Target, a DUF222 domain-containing protein from Nocardioidaceae: MRFTEHEMTVAVAAVAQQAFETLPGFMRRKVGASTWAELPKMDRYRLLSASSKLLIPGLTALPERPTVGATPEFSADEYAEAAETALRERVDRAEPGAWDATSDRKRRKQVEAAAVTLRAAVEAMPHRQDPDALIVPDHL

Starting antibody Fv, numbered sequentially along its heavy (H:) and light (L:) chains: VH: EVQLQQSGAELVKPGASVKLSCTASGFDIIYYSMHWVKQRPEQGLEWIGRIFTLFDNTKYDPKFQGKATITADTSSNTAYLQLSSLTSEDTAVYYCARGSLMNYWGQGTTLTVSS VL: DIVLTQSQKFMSTSVGDRVSVTCKASQNVNNYLAWYQQKPGQSPKALIYSASSRHSGVPDRFTGSGSGTDFTLTISNVQSEDLAEYFCQQTHSFPLTFGGGTKLEIK

Modelled complex:
């Protein structure tokens, strides 16, 4: 699905922040902060960039929905299929054929986790204004 | 306070390349698209392209493909416009602007291409 | 490419008047139409986004209207500081495009 720059920015930021804040405290100290707000700019950028590498392909792989004034809705199967597409792209970019070489159990576990993350990203988005727009008002 | 500070005026010879800079303060450029716009008196405003570093994505007007290269450095909070194989048609004022609405603009950089 | 046409290149008016600047898109841009003001020697300033929404700090005498292909910027109670060139811009589709501009003179 084609989301706007704003929708995707809010989604990536929300997921990255949540991922950091659910880490054990000792792991947060290892990156130099106990809260998202305390992260140095470069560490926050690194976490945002890491989150975007899964989320952008996953959000793009969701089917098109002409939803206006609300968050678009997708089935569990649609999230899982989009999540698998995103994981395959990432894994195969590092080593071609590696996704298909992974066991069914491991693939299923990774898809389930990625699908949860992808759903959280969509649910964090602002309400859609126009599904045909590529660019929307900037938020200050 | 949101500000975009552009590099100083440039006088260059045809065939050279130039790299213009746009340094942001008051926000992180990773969260916003950064746009470049060309203005000539009789040609009006021309959108060159934009970079969105969070998405690792850059878009260009096809007319500027091969002419312009837009990059960004998040550590210095600076966007760049590189123009290659300069001709007199590249003589213009170049603006950077933040966001899809371009609601914040730099002061402009005058580029003069003269033999 | 979406072409934006501002049929009036120059307009002349007086302080206190009402003036309308028009912009026509070559295809539907829904409400993804912005208006900019550029005073002599200055960078463009954003006035209107989404066809009719004013940016913060823009006086309410500036009003945007229209949708689809036909858009209007109306300046009520024109002031001497409104001497500028006015541009429309579509943000519907890449490449982003601007209208040719309308220069407003104040008598």
């Amino acid at each position: 699905m084609r989301f706007t720059e704003h929708e995707m920015t809010v989604a990536v930021a929300a997921v990255a922040q949540q991922a950091f804040e659910t880490l054990p405290g000792f792991m947060r100290r290892k990156v130099g902060a106990s809260t998202w707000a305390e992260l140095p700019k470069m560490d926050r950028y690194r976490l945002l960039s890491a989150s975007s590498k899964l989320l952008i392909p996953g959000l793009t792989a969701l089917p098109e929905r002409p939803t206006v004034g609300a968050t678009p809705e997708f089935s569990a199967d649609e999230y899982a299929e989009a999540a698998e597409t995103a994981l395959r792209e990432r894994v195969d970019r590092a080593e071609p054929g590696a996704w298909d070489a992974t066991s069914d159990r491991k693939r299923r576990k990774q898809v389930e986790a990625a699908a949860v993350t992808l759903r959280a990203a969509v649910e964090a988005m602002p309400h859609r204004q126009d599904p045909d727009a590529l660019i929307v008002p900037d938020h200050l | 306070e949101v500000q975009l500070q552009q590099s100083g005026a440039e006088l260059v010879k045809p065939g050279a390349s130039v790299k213009l800079s746009c340094t942001a303060s008051g926000f992180d450029i990773i969260y916003y698209s950064m746009h470049w716009v060309k203005q000539r008196p009789e040609q009006g405003l021309e959108w060159i392209g934009r970079i969105f570093t969070l998405f690792d994505n850059t878009k260009y007007d096809p007319k500027f493909q091969g002419k312009a290269t837009i990059t960004a450095d998040t550590s210095s909070n600076t966007a760049y416009l590189q123009l290659s194989s300069l001709t007199s048609e590249d003589t213009a004022v170049y603006y950077c602007a933040r966001g899809s609405l371009m609601n914040y603009w730099g002061q402009g950089t005058t580029l003069t291409v003269s033999s | 490419d979406i072409v934006l046409t501002q049929s009036q290149k120059f307009m002349s008016t007086s302080v206190g008047d009402r003036v309308s600047v028009t912009c026509k898109a070559s295809q539907n841009v829904n409400n993804y139409l912005a208006w900019y003001q550029q005073k002599p020697g200055q960078s463009p300033k954003a006035l209107i986004y989404s066809a009719s929404s004013r940016h913060s700090g823009v006086p309410d005498r500036f009003t945007g209207s229209g949708s689809g292909t036909d858009f209007t910027l109306t300046i009520s109670n024109v002031q001497s500081e409104d001497l500028a060139e006015y541009f429309c811009q579509q943000t519907h589709s890449f490449p982003l495009t601007f209208g040719g501009g309308t220069k407003l003179e104040i008598k």

All structures and binding outcomes here were predicted rather than measured.

## Design 1: H:Tyr31Asn

H:Tyr31, in CDR-H1, packed against Thr9 and Leu48 on the target's helices (target residues carry no prefix). When introduced into this binder, H:Tyr31Asn was predicted to impair binding. No reliable pose emerged, probably because a short, polar amide could not cover the surface the ring had. The starting design remained the parent.

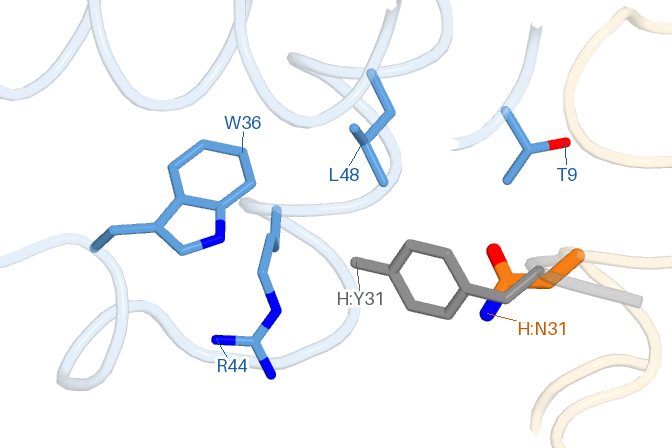
H:Tyr31Asn near Thr9 and Leu48, with the old side chain gray, the new one orange and target residues blue. Each close-up shows one of several predicted models, with close polar atoms joined by dashes; only those that persist from model to model count as bonds in the text.

## Design 2: H:Asn103Gly

H:Asn103, in CDR-H3, had no consistent contact with the target. Computed for H:Asn103Gly: weaker binding. The complex became uncertain, which no lost contact explained; glycine may have loosened the loop.

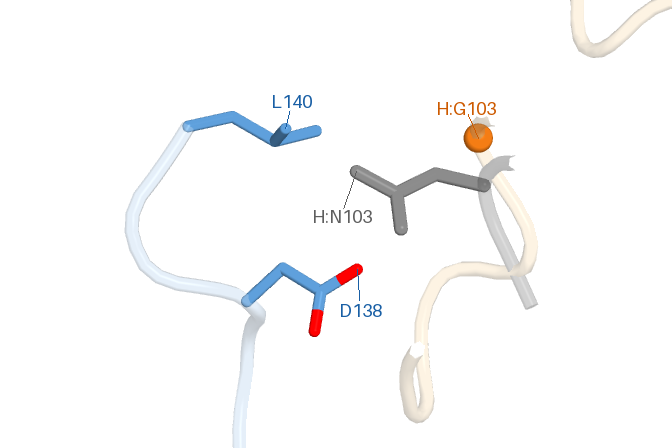
H:Asn103Gly with Asp138 and Leu140.

## Design 3: H:Asp28Leu

H:Asp28, in CDR-H1, formed a salt bridge with Lys41. In a word, the prediction for H:Asp28Leu was worse. The binder found no convincing placement. Leucine resembles aspartate in shape but is uncharged, so it presumably left the lysine without a partner.

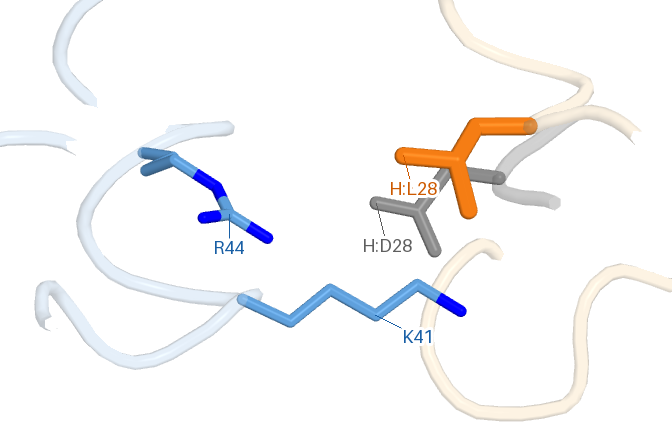
H:Asp28Leu with Lys41 and Arg44.

## Design 4: H:Phe55Tyr

H:Phe55, in CDR-H2, rested against the hydrophobic Met8 and Ile56. Introducing H:Phe55Tyr impaired predicted binding. The pose was doubtful. Tyrosine adds only a hydroxyl, but that group may have been costly to fit or bury among nonpolar side chains.

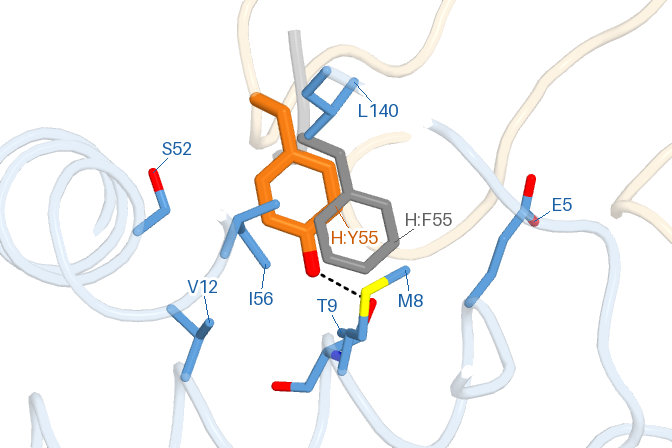
H:Phe55Tyr with Met8, Ile56 and neighboring target residues.

## Design 5: H:Ser100Gly

H:Ser100, in CDR-H3, lay against Ile135 in the target's C-terminal loop. Computed for H:Ser100Gly: essentially unaltered binding. Glycine made no lasting contact and L:Thr91 also left Ile135, while H:Asn57 picked up Leu140. The gain may have offset the losses, and the parent was kept.

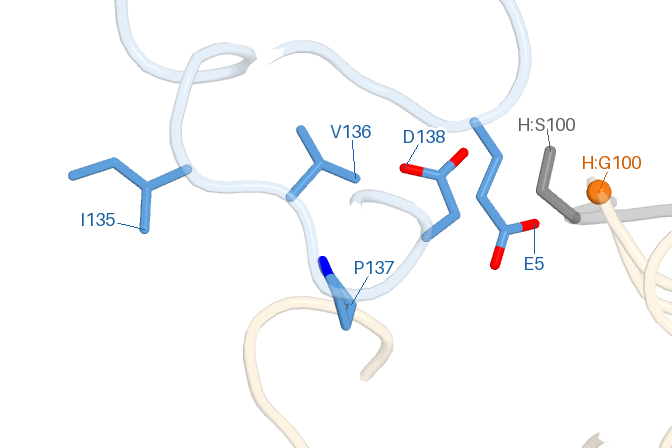
H:Ser100Gly with Ile135, Val136, Pro137 and Asp138.

## Design 6: H:Phe55Lys

This substitution again replaced the ring packed on Met8 and Ile56. Summed up in a word, H:Phe55Lys was computed to be worse. No dependable complex formed. Together with the tyrosine result, this suggested that the patch disfavored polar groups, charged or not.

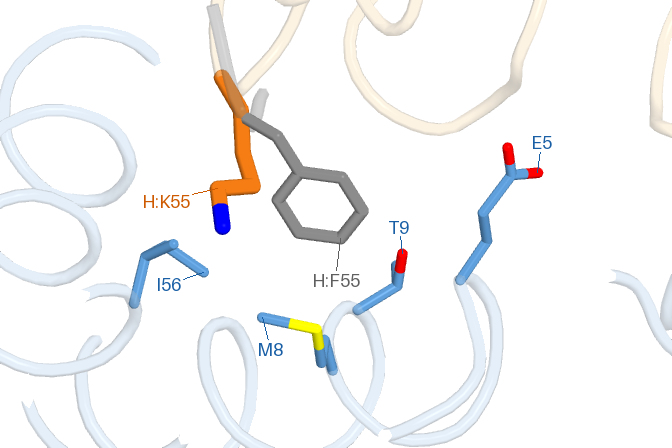
H:Phe55Lys laid onto the parent's pose, with Glu5, Met8, Thr9 and Ile56.

## Design 7: H:Gly99Val

H:Gly99, in CDR-H3, only grazed Asp138. Once in the binder, H:Gly99Val was predicted to impair binding. The binding mode was unresolved. Branched valine needs more room and allows fewer backbone angles than glycine, and either could have distorted the loop.

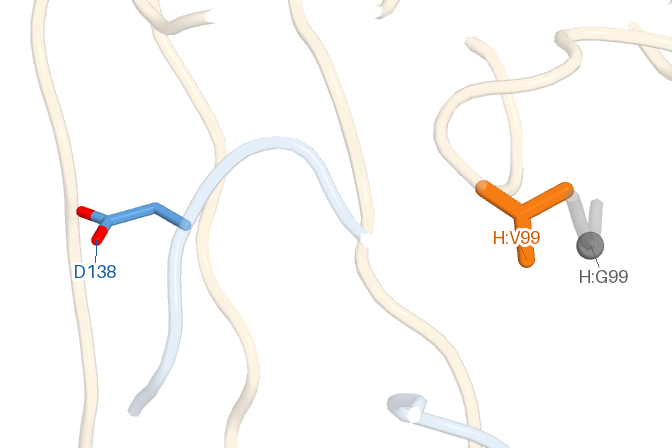
H:Gly99Val with Asp138.

## Design 8: H:Ile30Asp

H:Ile30, in CDR-H1, packed against the ring of Tyr45. Computed for H:Ile30Asp: weaker binding. The model could not place the binder with confidence. A carboxylate gives up favorable hydration when pressed against a ring, making it a likely poor substitute for isoleucine's hydrocarbon surface.

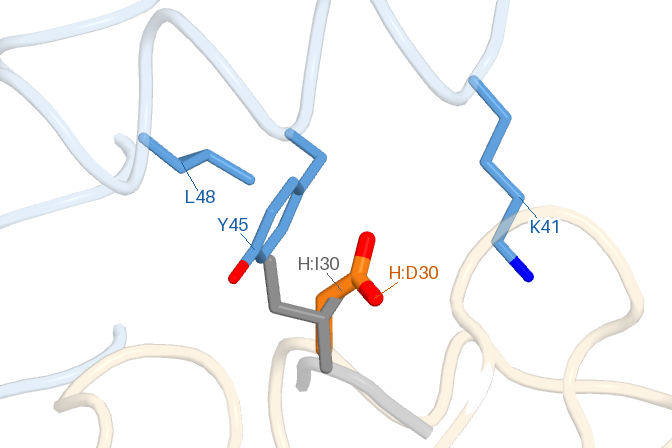
H:Ile30Asp with Lys41, Tyr45 and Leu48.

## Design 9: H:Leu101Ile

H:Leu101, in CDR-H3, sat against Pro137. The one-word prediction for H:Leu101Ile was neutral. The pose shifted, leaving isoleucine without a steady partner. H:Ser100 and L:Thr91 lost Ile135, while H:Asn57 gained Leu140. As in design 5, contacts with the target's C-terminal loop seemed exchangeable at little cost. The parent stayed.

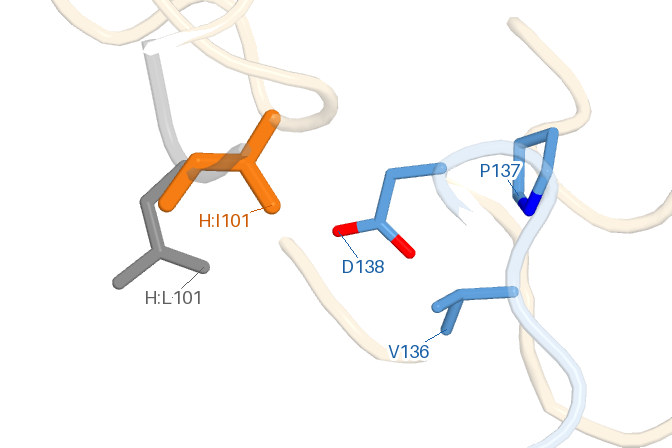
H:Leu101Ile with Val136, Pro137 and Asp138.

## Design 10: H:Phe52Leu

H:Phe52, in CDR-H2, packed against the helical Glu5. When introduced, H:Phe52Leu impaired modelled binding. No trustworthy pose resulted. Leucine is also hydrophobic, so the ring's size or flat face was probably what mattered.

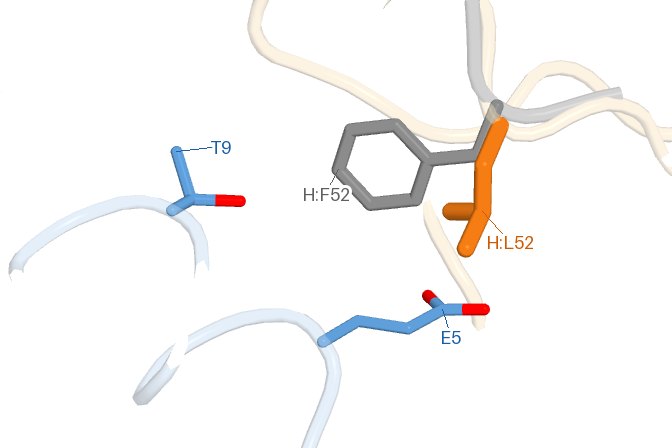
H:Phe52Leu laid onto the parent's pose, with Glu5 and Thr9.

## Design 11: H:Asp28Tyr

The parent's H:Asp28 still paired with Lys41. Computed for H:Asp28Tyr: weaker binding. The arrangement of the complex was unclear. An aromatic ring can interact with a cation, but here it apparently could not replace a negative charge.

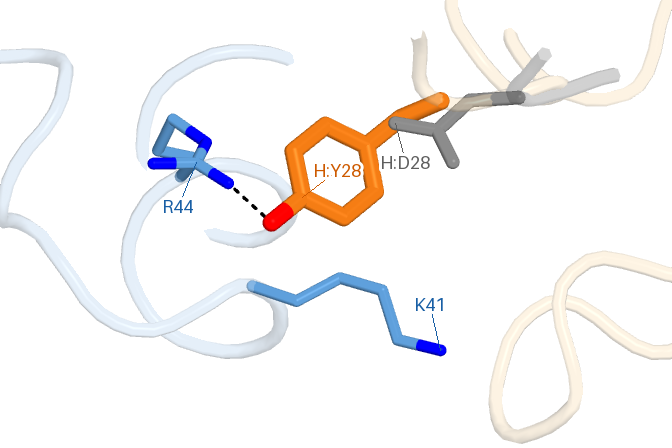
H:Asp28Tyr with Lys41 and Arg44.

## Design 12: H:Asp28Ser

This design exchanged the same partner of Lys41 for a small, polar residue. In a word, H:Asp28Ser was predicted to be worse. Again no pose was convincing. Since hydrophobic, aromatic and polar replacements had all fared poorly, the missing charge was the simplest explanation.

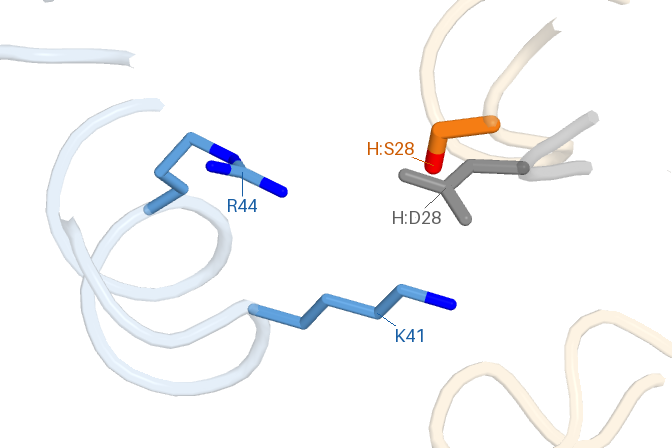
H:Asp28Ser with Lys41 and Arg44.

## Design 13: L:Tyr32Ala

L:Tyr32, in CDR-L1, packed against Ala133 in the target's C-terminal loop. When introduced into this binder, L:Tyr32Ala greatly improved predicted binding. Alanine just brushed Leu134, and L:Thr91 lost its contact with Ile135, so the contacts did not explain the gain. The bulky ring may have hindered the target's loop from settling against the light chain. This design became the parent.

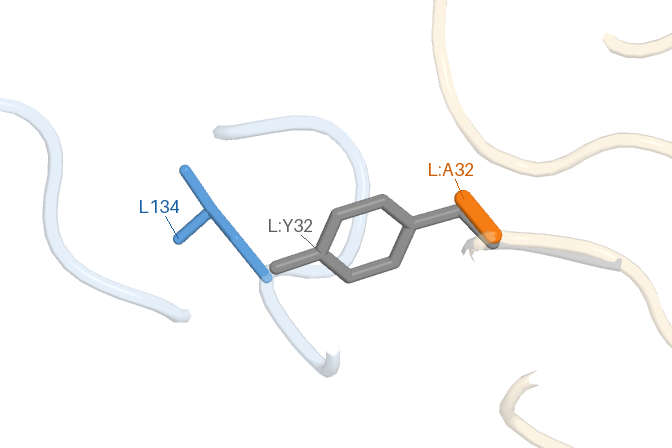
L:Tyr32Ala with Leu134, the old binder laid onto the new pose.

## Design 14: H:Leu54Phe

H:Leu54, in CDR-H2, nestled among Thr9, Val12 and Leu48, with a backbone hydrogen bond to Ser52. Computed for H:Leu54Phe: much weaker binding than the new parent. No credible pose remained. The space between the helices probably suited leucine but was too tight for a larger, rigid ring.

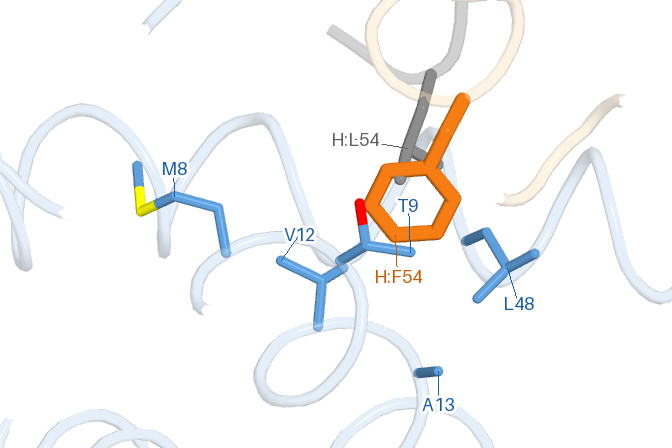
H:Leu54Phe with Met8, Thr9, Val12, Ala13 and Leu48.

## Design 15: H:Asp28Glu

In the parent carrying L:Tyr32Ala, H:Asp28 hydrogen-bonded to Tyr45. If I had to sum up the prediction for H:Asp28Glu in a word, it would be better. Glutamate kept that bond, packed on Tyr45 and formed a salt bridge with Arg44. Elsewhere, H:Tyr31 gained a hydrogen bond to Arg44, L:Asn31 packed on Ala133, and L:Ser50 hydrogen-bonded to the Ala133 backbone. The extra methylene likely gave the charge the reach it needed. This design became the parent, carrying both substitutions.

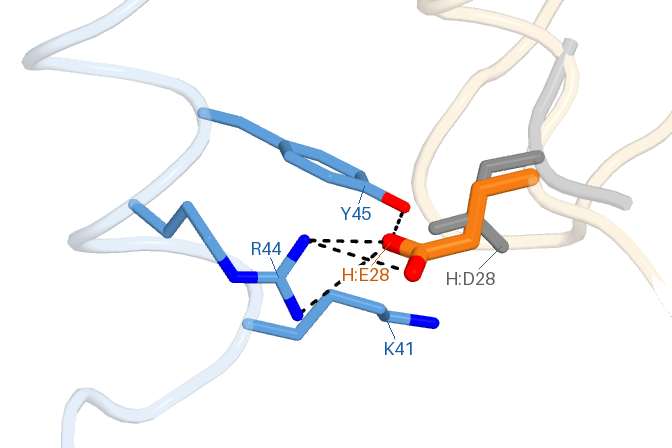
H:Asp28Glu with Lys41, Arg44 and Tyr45.

## Design 16: H:Glu28Met

H:Glu28 bridged to Arg44 while packing on and hydrogen-bonding to Tyr45. Introducing H:Glu28Met severely impaired predicted binding. The pose was no longer reliable. Methionine offers similar length without a carboxylate, which suggested that reach helped only when it delivered a negative charge.

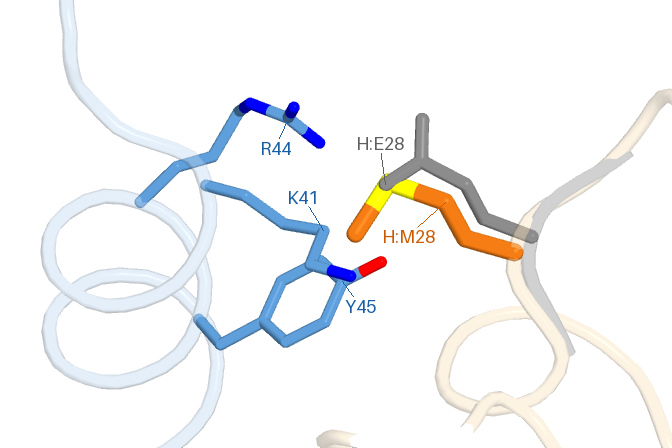
H:Glu28Met laid onto the parent's pose, with Lys41, Arg44 and Tyr45.

## Design 17: H:Ile30Met

In this parent, H:Ile30 packed on both Tyr45 and Leu48. Computed for H:Ile30Met: much weaker binding. Methionine touched the same residues, but H:Phe55 lost Leu140, L:Asn31 lost Ala133, and the backbone hydrogen bond between H:Ser75 and Lys41 disappeared. Compact, branched isoleucine may have seated the binder in a way that flexible methionine could not. The parent was retained.

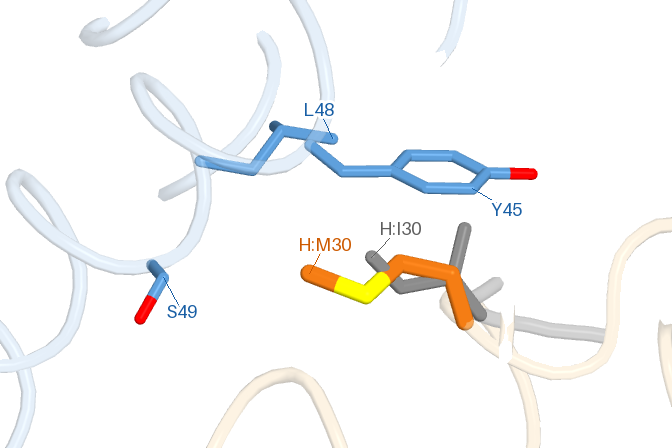
H:Ile30Met with Tyr45, Leu48 and Ser49.

## What the predictions favored

The best design was design 15, H:Asp28Glu + L:Tyr32Ala. It was predicted to bind far better than the starting design, although its modelled interface was only moderately confident.

Its sequence was: VH: EVQLQQSGAELVKPGASVKLSCTASGFEIIYYSMHWVKQRPEQGLEWIGRIFTLFDNTKYDPKFQGKATITADTSSNTAYLQLSSLTSEDTAVYYCARGSLMNYWGQGTTLTVSS VL: DIVLTQSQKFMSTSVGDRVSVTCKASQNVNNALAWYQQKPGQSPKALIYSASSRHSGVPDRFTGSGSGTDFTLTISNVQSEDLAEYFCQQTHSFPLTFGGGTKLEIK

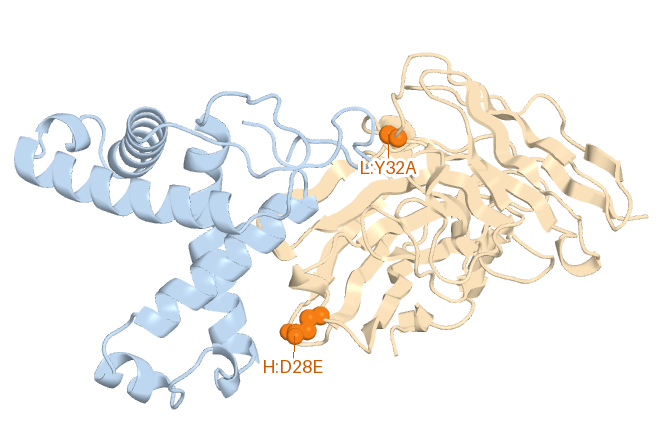
The final complex, with the target pale blue, the binder pale orange and the side chains of H:Asp28Glu + L:Tyr32Ala as orange spheres.

On the target's helices, the predictions favored closely fitted hydrophobic and aromatic side chains from CDR-H1 and CDR-H2. These were branched H:Ile30 against Tyr45 and Leu48, aromatic H:Tyr31 over Thr9 and Leu48, H:Phe52 against Glu5, H:Leu54 among Thr9, Val12 and Leu48, and nonpolar H:Phe55 on Met8 and Ile56. Beside this patch they favored an acid at heavy-chain position 28, preferably glutamate, to engage Arg44 and Tyr45. In the final model, Glu5 also formed a salt bridge with H:Arg50 and a hydrogen bond with H:Ser33, though neither residue was varied.

At the target's C-terminal loop, the predictions favored small alanine over tyrosine at light-chain position 32, with nearby light-chain residues bonding to the backbone of Asp132 and Ala133. Modest changes at H:Ser100 and H:Leu101 were tolerated without benefit, whereas adding bulk at H:Gly99 or removing the side chain of H:Asn103 was not.

Above all, the predictions argued against removing the charge at heavy-chain position 28, putting polar groups in place of H:Ile30 or H:Phe55, giving up the rings of H:Tyr31 or H:Phe52, and reshaping H:Ile30 or H:Leu54, even with another hydrophobic residue.